Tuning a nanobody against a cyclic nucleotide-binding-like protein

The target is a cyclic nucleotide-binding-like protein from Magnetospirillum gryphiswaldense, or possibly one domain of it. The binder is a nanobody.

Target sequence: MSVPERKTFTKGSVIFKEGESGREAYLLQKGKVRIFKTVSGKRITIGIVQPGQVFGELALLDNGGRMGAAVVEEDALCLVMSKASIDHMMNEAPAGLATLVHSLLGTMRVMGDELAQSKAELEELRKN

Starting nanobody: QVKLEESGGGLVQAGGSLRLSCAASGSNLLDLIIGWFRQAPGKEREFVADIEVAGNAPYYADSVKGRFTIYRDNYKNTVYLQMNSLKPEDTAVYYCNAVNIKIYKMYWGQGTQVTVSS

This is the structural model for those sequences.
Amino acid sequence: MSVPERKTFTKGSVIFKEGESGREAYLLQKGKVRIFKTVSGKRITIGIVQPGQVFGELALLDNGGRMGAAVVEEDALCLVMSKASIDHMMNEAPAGLATLVHSLLGTMRVMGDELAQSKAELEELRKN
Amino acid sequence: QVKLEESGGGLVQAGGSLRLSCAASGSNLLDLIIGWFRQAPGKEREFVADIEVAGNAPYYADSVKGRFTIYRDNYKNTVYLQMNSLKPEDTAVYYCNAVNIKIYKMYWGQGTQVTVSS
Repeated sequence: MSVPERKTFTKGSVIFKEGESGREAYLLQKGKVRIFKTVSGKRITIGIVQPGQVFGELALLDNGGRMGAAVVEEDALCLVMSKASIDHMMNEAPAGLATLVHSLLGTMRVMGDELAQSKAELEELRKN
Repeated sequence: QVKLEESGGGLVQAGGSLRLSCAASGSNLLDLIIGWFRQAPGKEREFVADIEVAGNAPYYADSVKGRFTIYRDNYKNTVYLQMNSLKPEDTAVYYCNAVNIKIYKMYWGQGTQVTVSS
């Protein structure tokens, strides 16, 4: 019935900013997207999204903010995943699976923060 | 689990036509968007066209609009790309691609060569 929404982004576009609330996530069909966090005014890469990968979903799954900013590195074509679509999937999932997903989300947010902090410290040490 | 098999590639003169086929097999085929990307030597893979299997809704890149037509065969689980008014710039390996819009999983075919001579 409904056709999934498509979005295109040119190189250099910002898809979302760190900490924003989110209403949609994306499946990358073509292109390249960088995920980064800002630590002490520096942009620290915490992930690279390749075609076939989903990104931006954490904010929708736990209603937290975007874990990092998403910036387009190569012109991108994305299939949009609505919050309603994600909520429906989670509501249909066995309760045990939903619990495991939420546990993994918590772990991923902590690891993302620690990775960004560690990379920023390493970059500071390398200045000498 | 989805498998995609392309066919119909070949050599054709500029101004000519070819029809590519992508046969899909596996489960949940009605949940797919199926289409084509292409990659010329030394260039990035680019989107050509796709079609939502259930809704029969085609979508085209601007560079092929009006020249290419994508459509499906309900009984063979096959998507066709009719390529008319071919140009040397259309020379590429054409890859079938599918996305399951319920689970957001993406699949690729092996590719079929299209060569357009001047």

Numbering runs sequentially along each chain and follows no antibody scheme. The site on the target combines hydrophobic strand residues (L27, L77, L79 and M81) with polar R6 and Q29. Around them lie the N-terminal stretch from M1 to P4, a loop carrying P51 and G52, and a helix carrying S85 and M89.

Every structure and outcome here is computed, so the verdicts reflect predictions and no measured affinity. Each mutant is built on, and compared with, the best design so far, called the template.

1. A colleague thinks A57→S + Y104→R weakens binding. Do the predictions agree? Result: Yes, predicted binding is far weaker. In the template, A57 in CDR2 only grazes target V3, while Y104 in CDR3 rests against target M81 and M89. The mutant cannot be placed reliably on the target. A charge may sit badly among those methionines, though this pair cannot separate the two substitutions. The starting design remains the template.

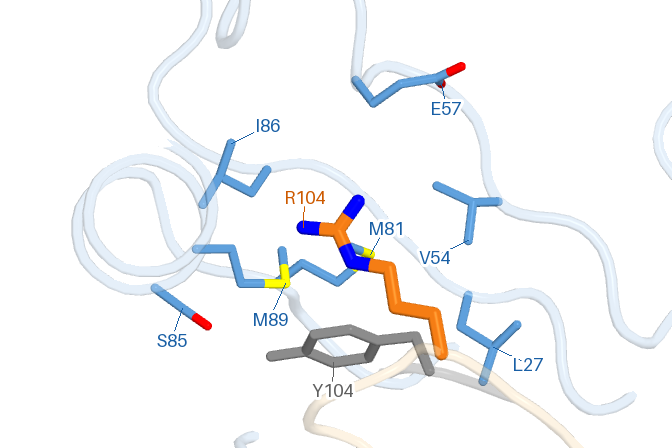
Y104→R overlaid on the template's pose, with the old side chain gray, the new one orange and target residues, including M81 and M89, blue. Here and below, any dashes link polar atoms that lie close in one sampled model; some don't hold up in repeat predictions, and the text doesn't count them.

2. Does I33→K + Y104→N leave binding unaffected? Result: No, predicted binding drops sharply. I33 in CDR1 normally lies against target P4, so both substitutions put polar side chains where there was nonpolar packing. No dependable complex emerges, and either change could be responsible. Neither is kept.

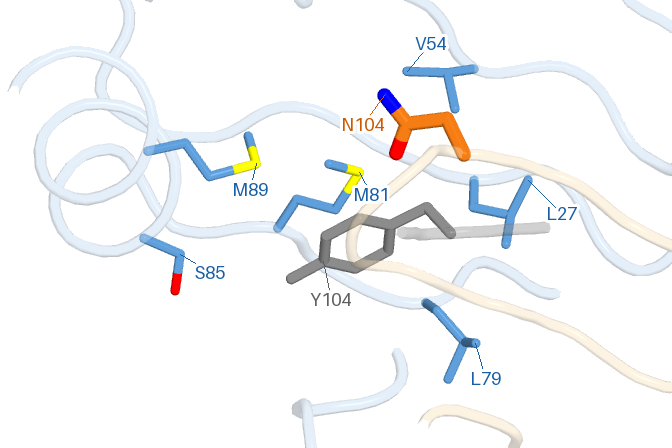
Y104→N near target L27, M81 and M89.

3. True or false: N97→Q + M106→Y outperforms the template. Result: False, it is predicted to do far worse. In the template's CDR3, N97 brushes target Q29 and M106 fits against target P51 and G52. Larger side chains may crowd this loop, but the mutant's placement is too uncertain to check. The template stays.

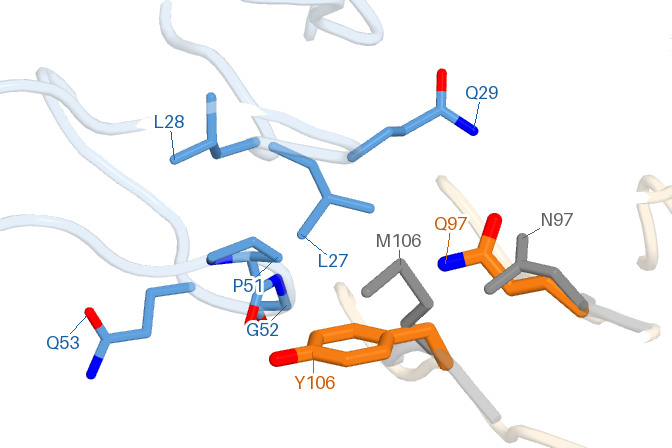
N97→Q + M106→Y overlaid on the template's pose, near target Q29, P51 and G52.

4. With A54→S + I101→L, is the complex more or less stable? Result: About equally stable, as modelled. In CDR3, leucine takes over isoleucine's contact with target P4, and in CDR2, S54 just reaches target M1. Binder M106 trades target P51 for Q29, and binder E52 loses its packing on target V3. The pair seems tolerated but is not carried forward.

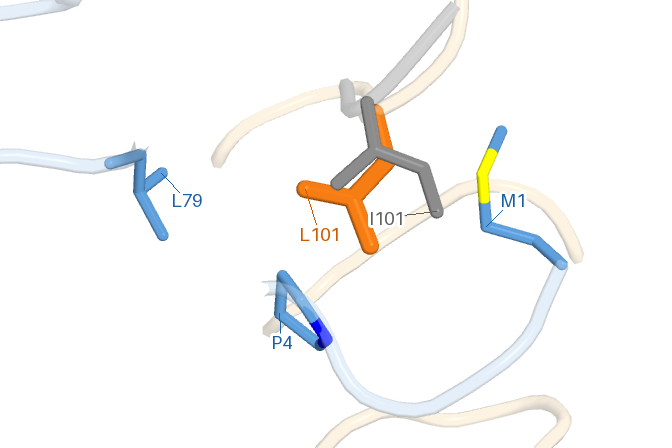
I101→L near target M1, P4 and L79.

5. Is it true that Y104→R alone binds more poorly than the template? Result: Yes, predicted binding is far poorer. The tyrosine's contacts with target M81 and M89 give way to a complex with no trustworthy arrangement. This time the substitution is isolated, suggesting that the patch suits an aromatic ring much better than a flexible, charged chain. The template keeps its tyrosine.

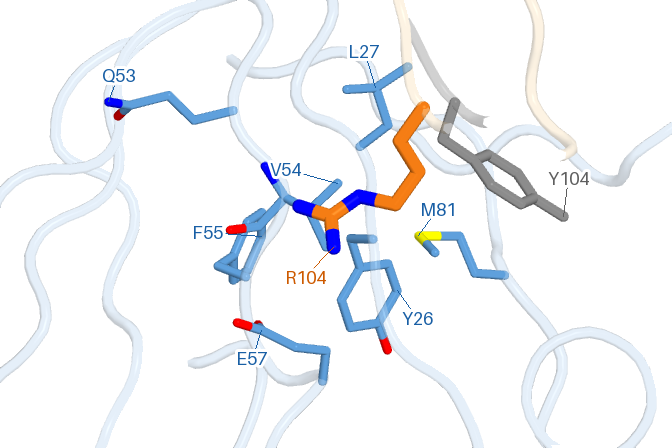
Y104→R overlaid on the template's pose, near target L27, V54 and M81.

6. Is binding indifferent to I101→A + Y104→K? Result: No, it is expected to fall steeply. Alanine removes most of the side chain that meets target P4, and lysine puts a charge where tyrosine meets the target's methionines. No reliable binding mode appears. That echoes the arginine mutant, although A101 may share the blame. Both are discarded.

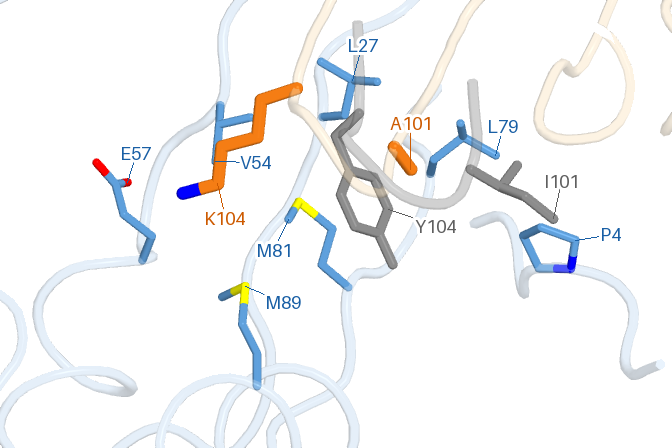
I101→A + Y104→K near target P4, M81 and M89.

7. True or false: I101→V + M106→L beats the template. Result: False, its predicted binding is weaker. V101 still reaches target P4, though binder I33 no longer does. L106 keeps target G52 and picks up L27 and Q29, but lets go of P51. A branched side chain may fit this loop less well than flexible methionine, though the valine could also matter. The template stands.

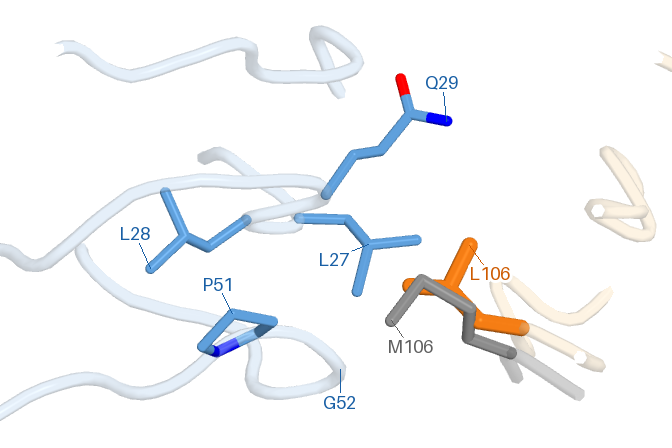
M106→L near target L27, Q29, P51 and G52.

8. Does I101→L + M106→N make the complex more or less stable? Result: Much less stable, by prediction. The template's contacts with target P4, P51 and G52 cannot be followed, because the mutant finds no convincing placement. Since L101 is tolerated in mutant 4, suspicion falls on the short, polar asparagine. The pair is dropped.

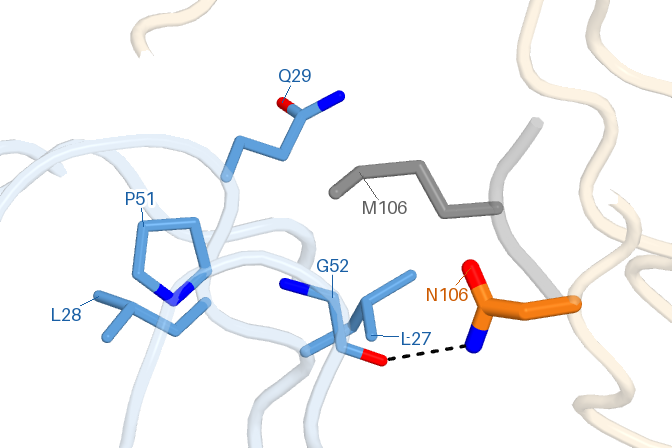
M106→N near target Q29, P51 and G52.

9. Suppose a colleague expects D50→E + I101→A to bind more poorly. Is that borne out? Result: Yes, predicted binding declines. In CDR2, glutamate preserves aspartate's salt bridge with target R6, whereas A101 loses its hold on target P4. The missing hydrophobic contact is the more visible explanation, but the longer acid may carry its own cost. The template is unchanged.

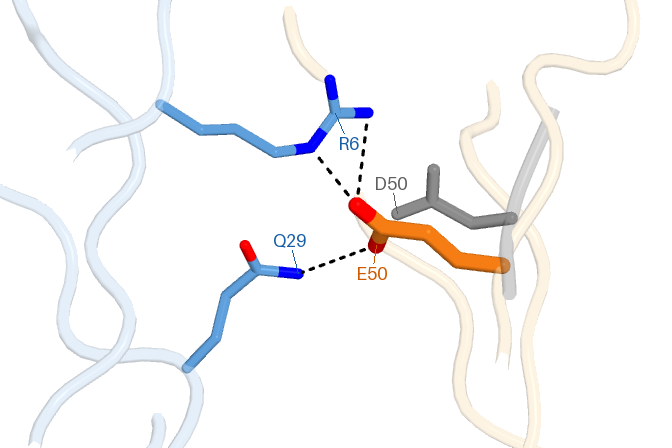
D50→E near target R6 and Q29.

10. Does I101→L + Y104→W leave binding where it is? Result: No, predicted binding rises. L101 stays on target P4. Tryptophan retains target M81 and M89 and extends across P4, L27, L79 and V80. Binder N97 also gains a hydrogen bond to target Q29, and framework F37 reaches target L77. Against that, binder I33 leaves target P4 and binder E44 nears the like charge of target D75. The broader ring probably covers the hydrophobic patch better, though it is not tested alone. This mutant becomes the template.

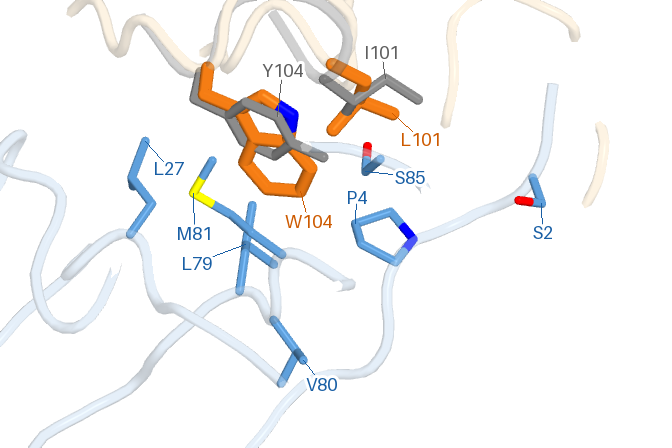
I101→L + Y104→W near target P4, L27, L79, V80 and M81.

11. True or false: L30→I + E52→D outperforms this template. Result: False, the two are predicted to tie. Position 30 in CDR1 makes no lasting target contact with either side chain. In CDR2, E52 sits against target V3, which the shorter aspartate only skims, so that glutamate contact seems to bring little net benefit. Neither substitution is kept.

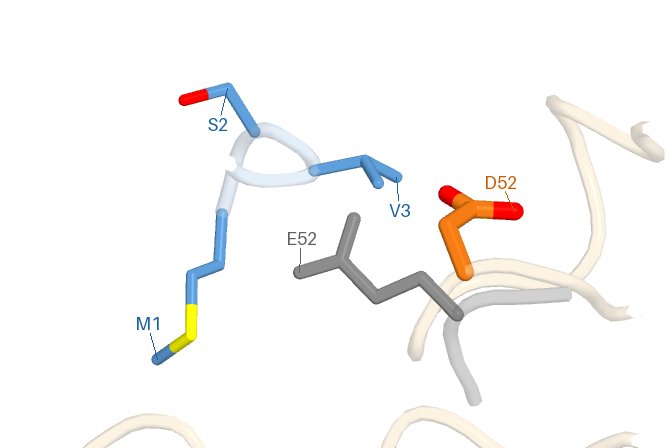
E52→D near target M1, S2 and V3.

12. If E52→T goes in, is the complex more or less stable? Result: More stable, as computed. Threonine keeps the contact with target V3, and binder I33 returns to target P4 as binder W104 leaves it. A small, uncharged side chain with a methyl group plausibly suits the nonpolar valine better than either acid does. T52 joins the template.

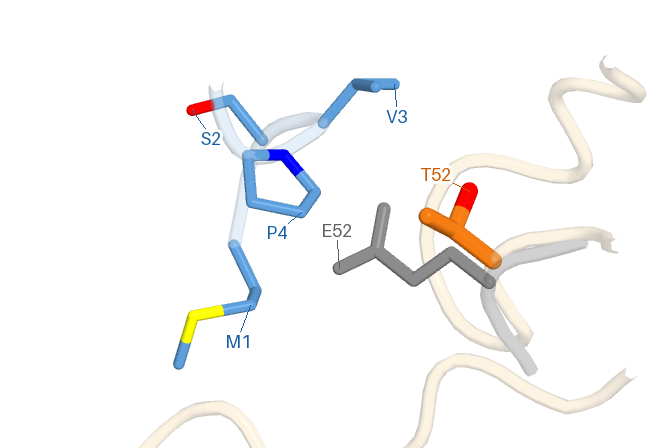
E52→T near target M1, V3 and P4.

13. Is it fair to expect poorer binding from L101→V + M106→I? Result: Yes, far poorer in the prediction. V101 touches target M1 as well as P4. I106 keeps target Q29 and G52 but exchanges P51 for L27, while binder V99 loses target L27 and Q29. As in mutant 7, a branched residue at 106 gives up P51, but both mutants also carry V101, so the cause stays unresolved. The template holds.

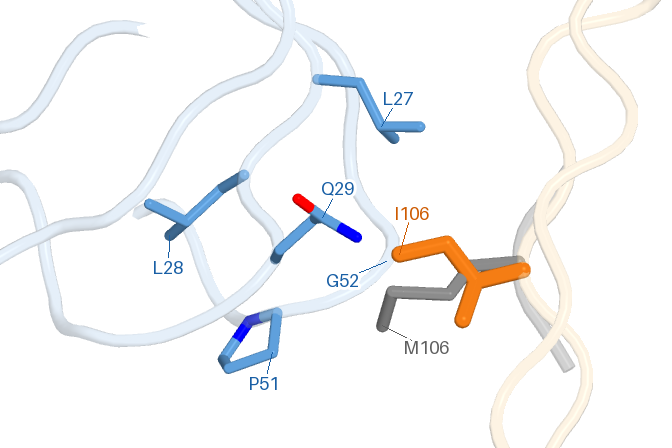
M106→I near target L27, Q29, P51 and G52.

14. Is binding unaffected by I33→L + G55→V? Result: No, it is predicted to strengthen. Position 33 moves from target P4 to L79, a natural hydrophobic partner for leucine. In CDR2, V55 lightly touches target M1 and V3, where glycine grazed only M1. Binder A54 and L101 settle against target M1, and binder M106 gains target L27, while binder V99 loses target L27 and Q29. The gain may come from this wider repacking, and both substitutions enter the template with shared credit.

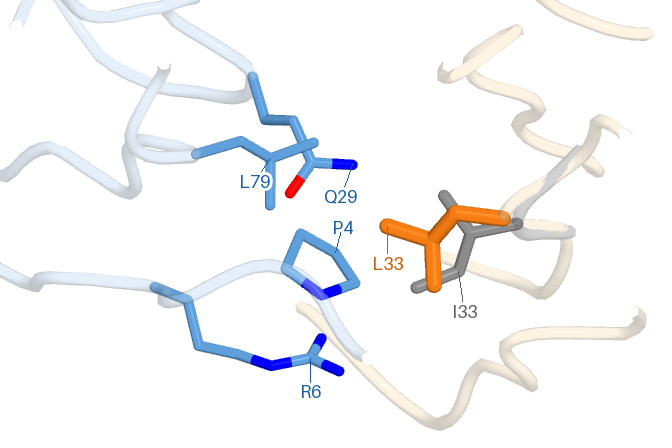
I33→L near target P4, R6 and L79.

15. True or false: Y59→Q + M106→F binds better than the template. Result: False, predicted binding is far worse. Y59 in CDR2 lies against target R6, whereas glutamine merely brushes target V3 and P4. F106 keeps all of methionine's partners, yet binder F37, F47 and L101 lose target Q29, L77 and M1, respectively. Removing the ring beside the arginine, adding a rigid one at 106, or both may unsettle the interface. Neither is kept.

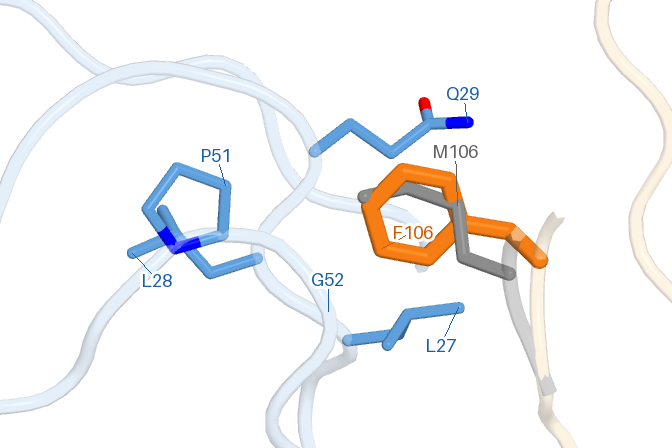
M106→F near target L27, Q29, P51 and G52.

16. Is the complex more or less stable with D31→V + T52→E? Result: Less stable, as modelled. In CDR1, valine loses aspartate's faint contact with target M1. E52 still meets target V3 and even adds a hydrogen bond to its backbone, but binder A54, L101 and K102 all lose target M1. This fits the preference for threonine in mutant 12, although V31 may contribute. The template stays.

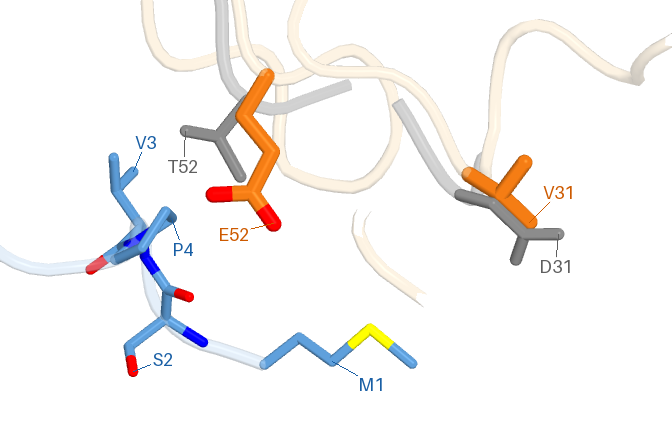
D31→V + T52→E near target M1, S2, V3 and P4.

17. A colleague suspects that D31→K + N97→T binds more poorly. Does it? Result: Yes, predicted binding is weaker. Lysine grazes target M1 much as aspartate does. T97, however, loses asparagine's hydrogen bond to target Q29, and binder M106 slips off target P51. Those losses are the likelier cause, though the charge reversal is not ruled out. The pair is left behind.

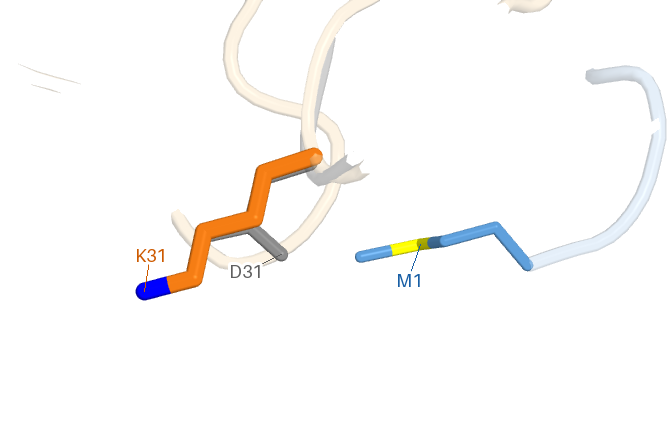
D31→K near target M1.

The best design is mutant 14, which carries I33→L + E52→T + G55→V + I101→L + Y104→W relative to the start. It is predicted to bind far better than the starting nanobody, and its interface is modelled with confidence.

Final nanobody: QVKLEESGGGLVQAGGSLRLSCAASGSNLLDLLIGWFRQAPGKEREFVADITVAVNAPYYADSVKGRFTIYRDNYKNTVYLQMNSLKPEDTAVYYCNAVNLKIWKMYWGQGTQVTVSS

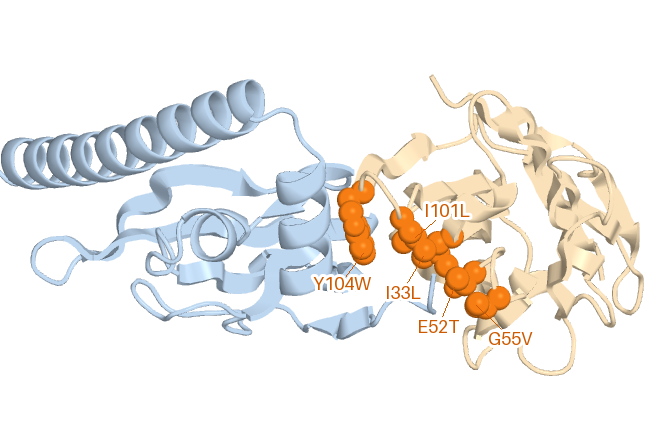
The whole final complex, with the target pale blue, the binder pale orange and side chains that differ from the start as orange spheres.

For this target, the predictions favor broad hydrophobic coverage of the strands. Binder position 104 suits a large aromatic residue: tryptophan spans target L27, L79, V80, M81 and M89, and hydrogen bonds to target S85. Flexible M106 fits the target's P51 and G52 loop. Binder L33 and V99 cover target L79, while framework F37 and F47 cover target L77.

At the target's N-terminus, the predictions favor small, neutral T52 against target V3 and an aliphatic residue such as L101 against target M1 and P4. The favored design also has specific polar partners: binder D50 forms a salt bridge with target R6 as binder Y59 packs alongside, binder E44 pairs with target K30, and binder N97 hydrogen bonds to target Q29.

The predictions argue most directly against arginine at binder position 104 and glutamate at 52. They also discourage lysine or asparagine at 104, replacing M106, shrinking 101, and giving up Y59 or N97, although those warnings all rest on paired substitutions.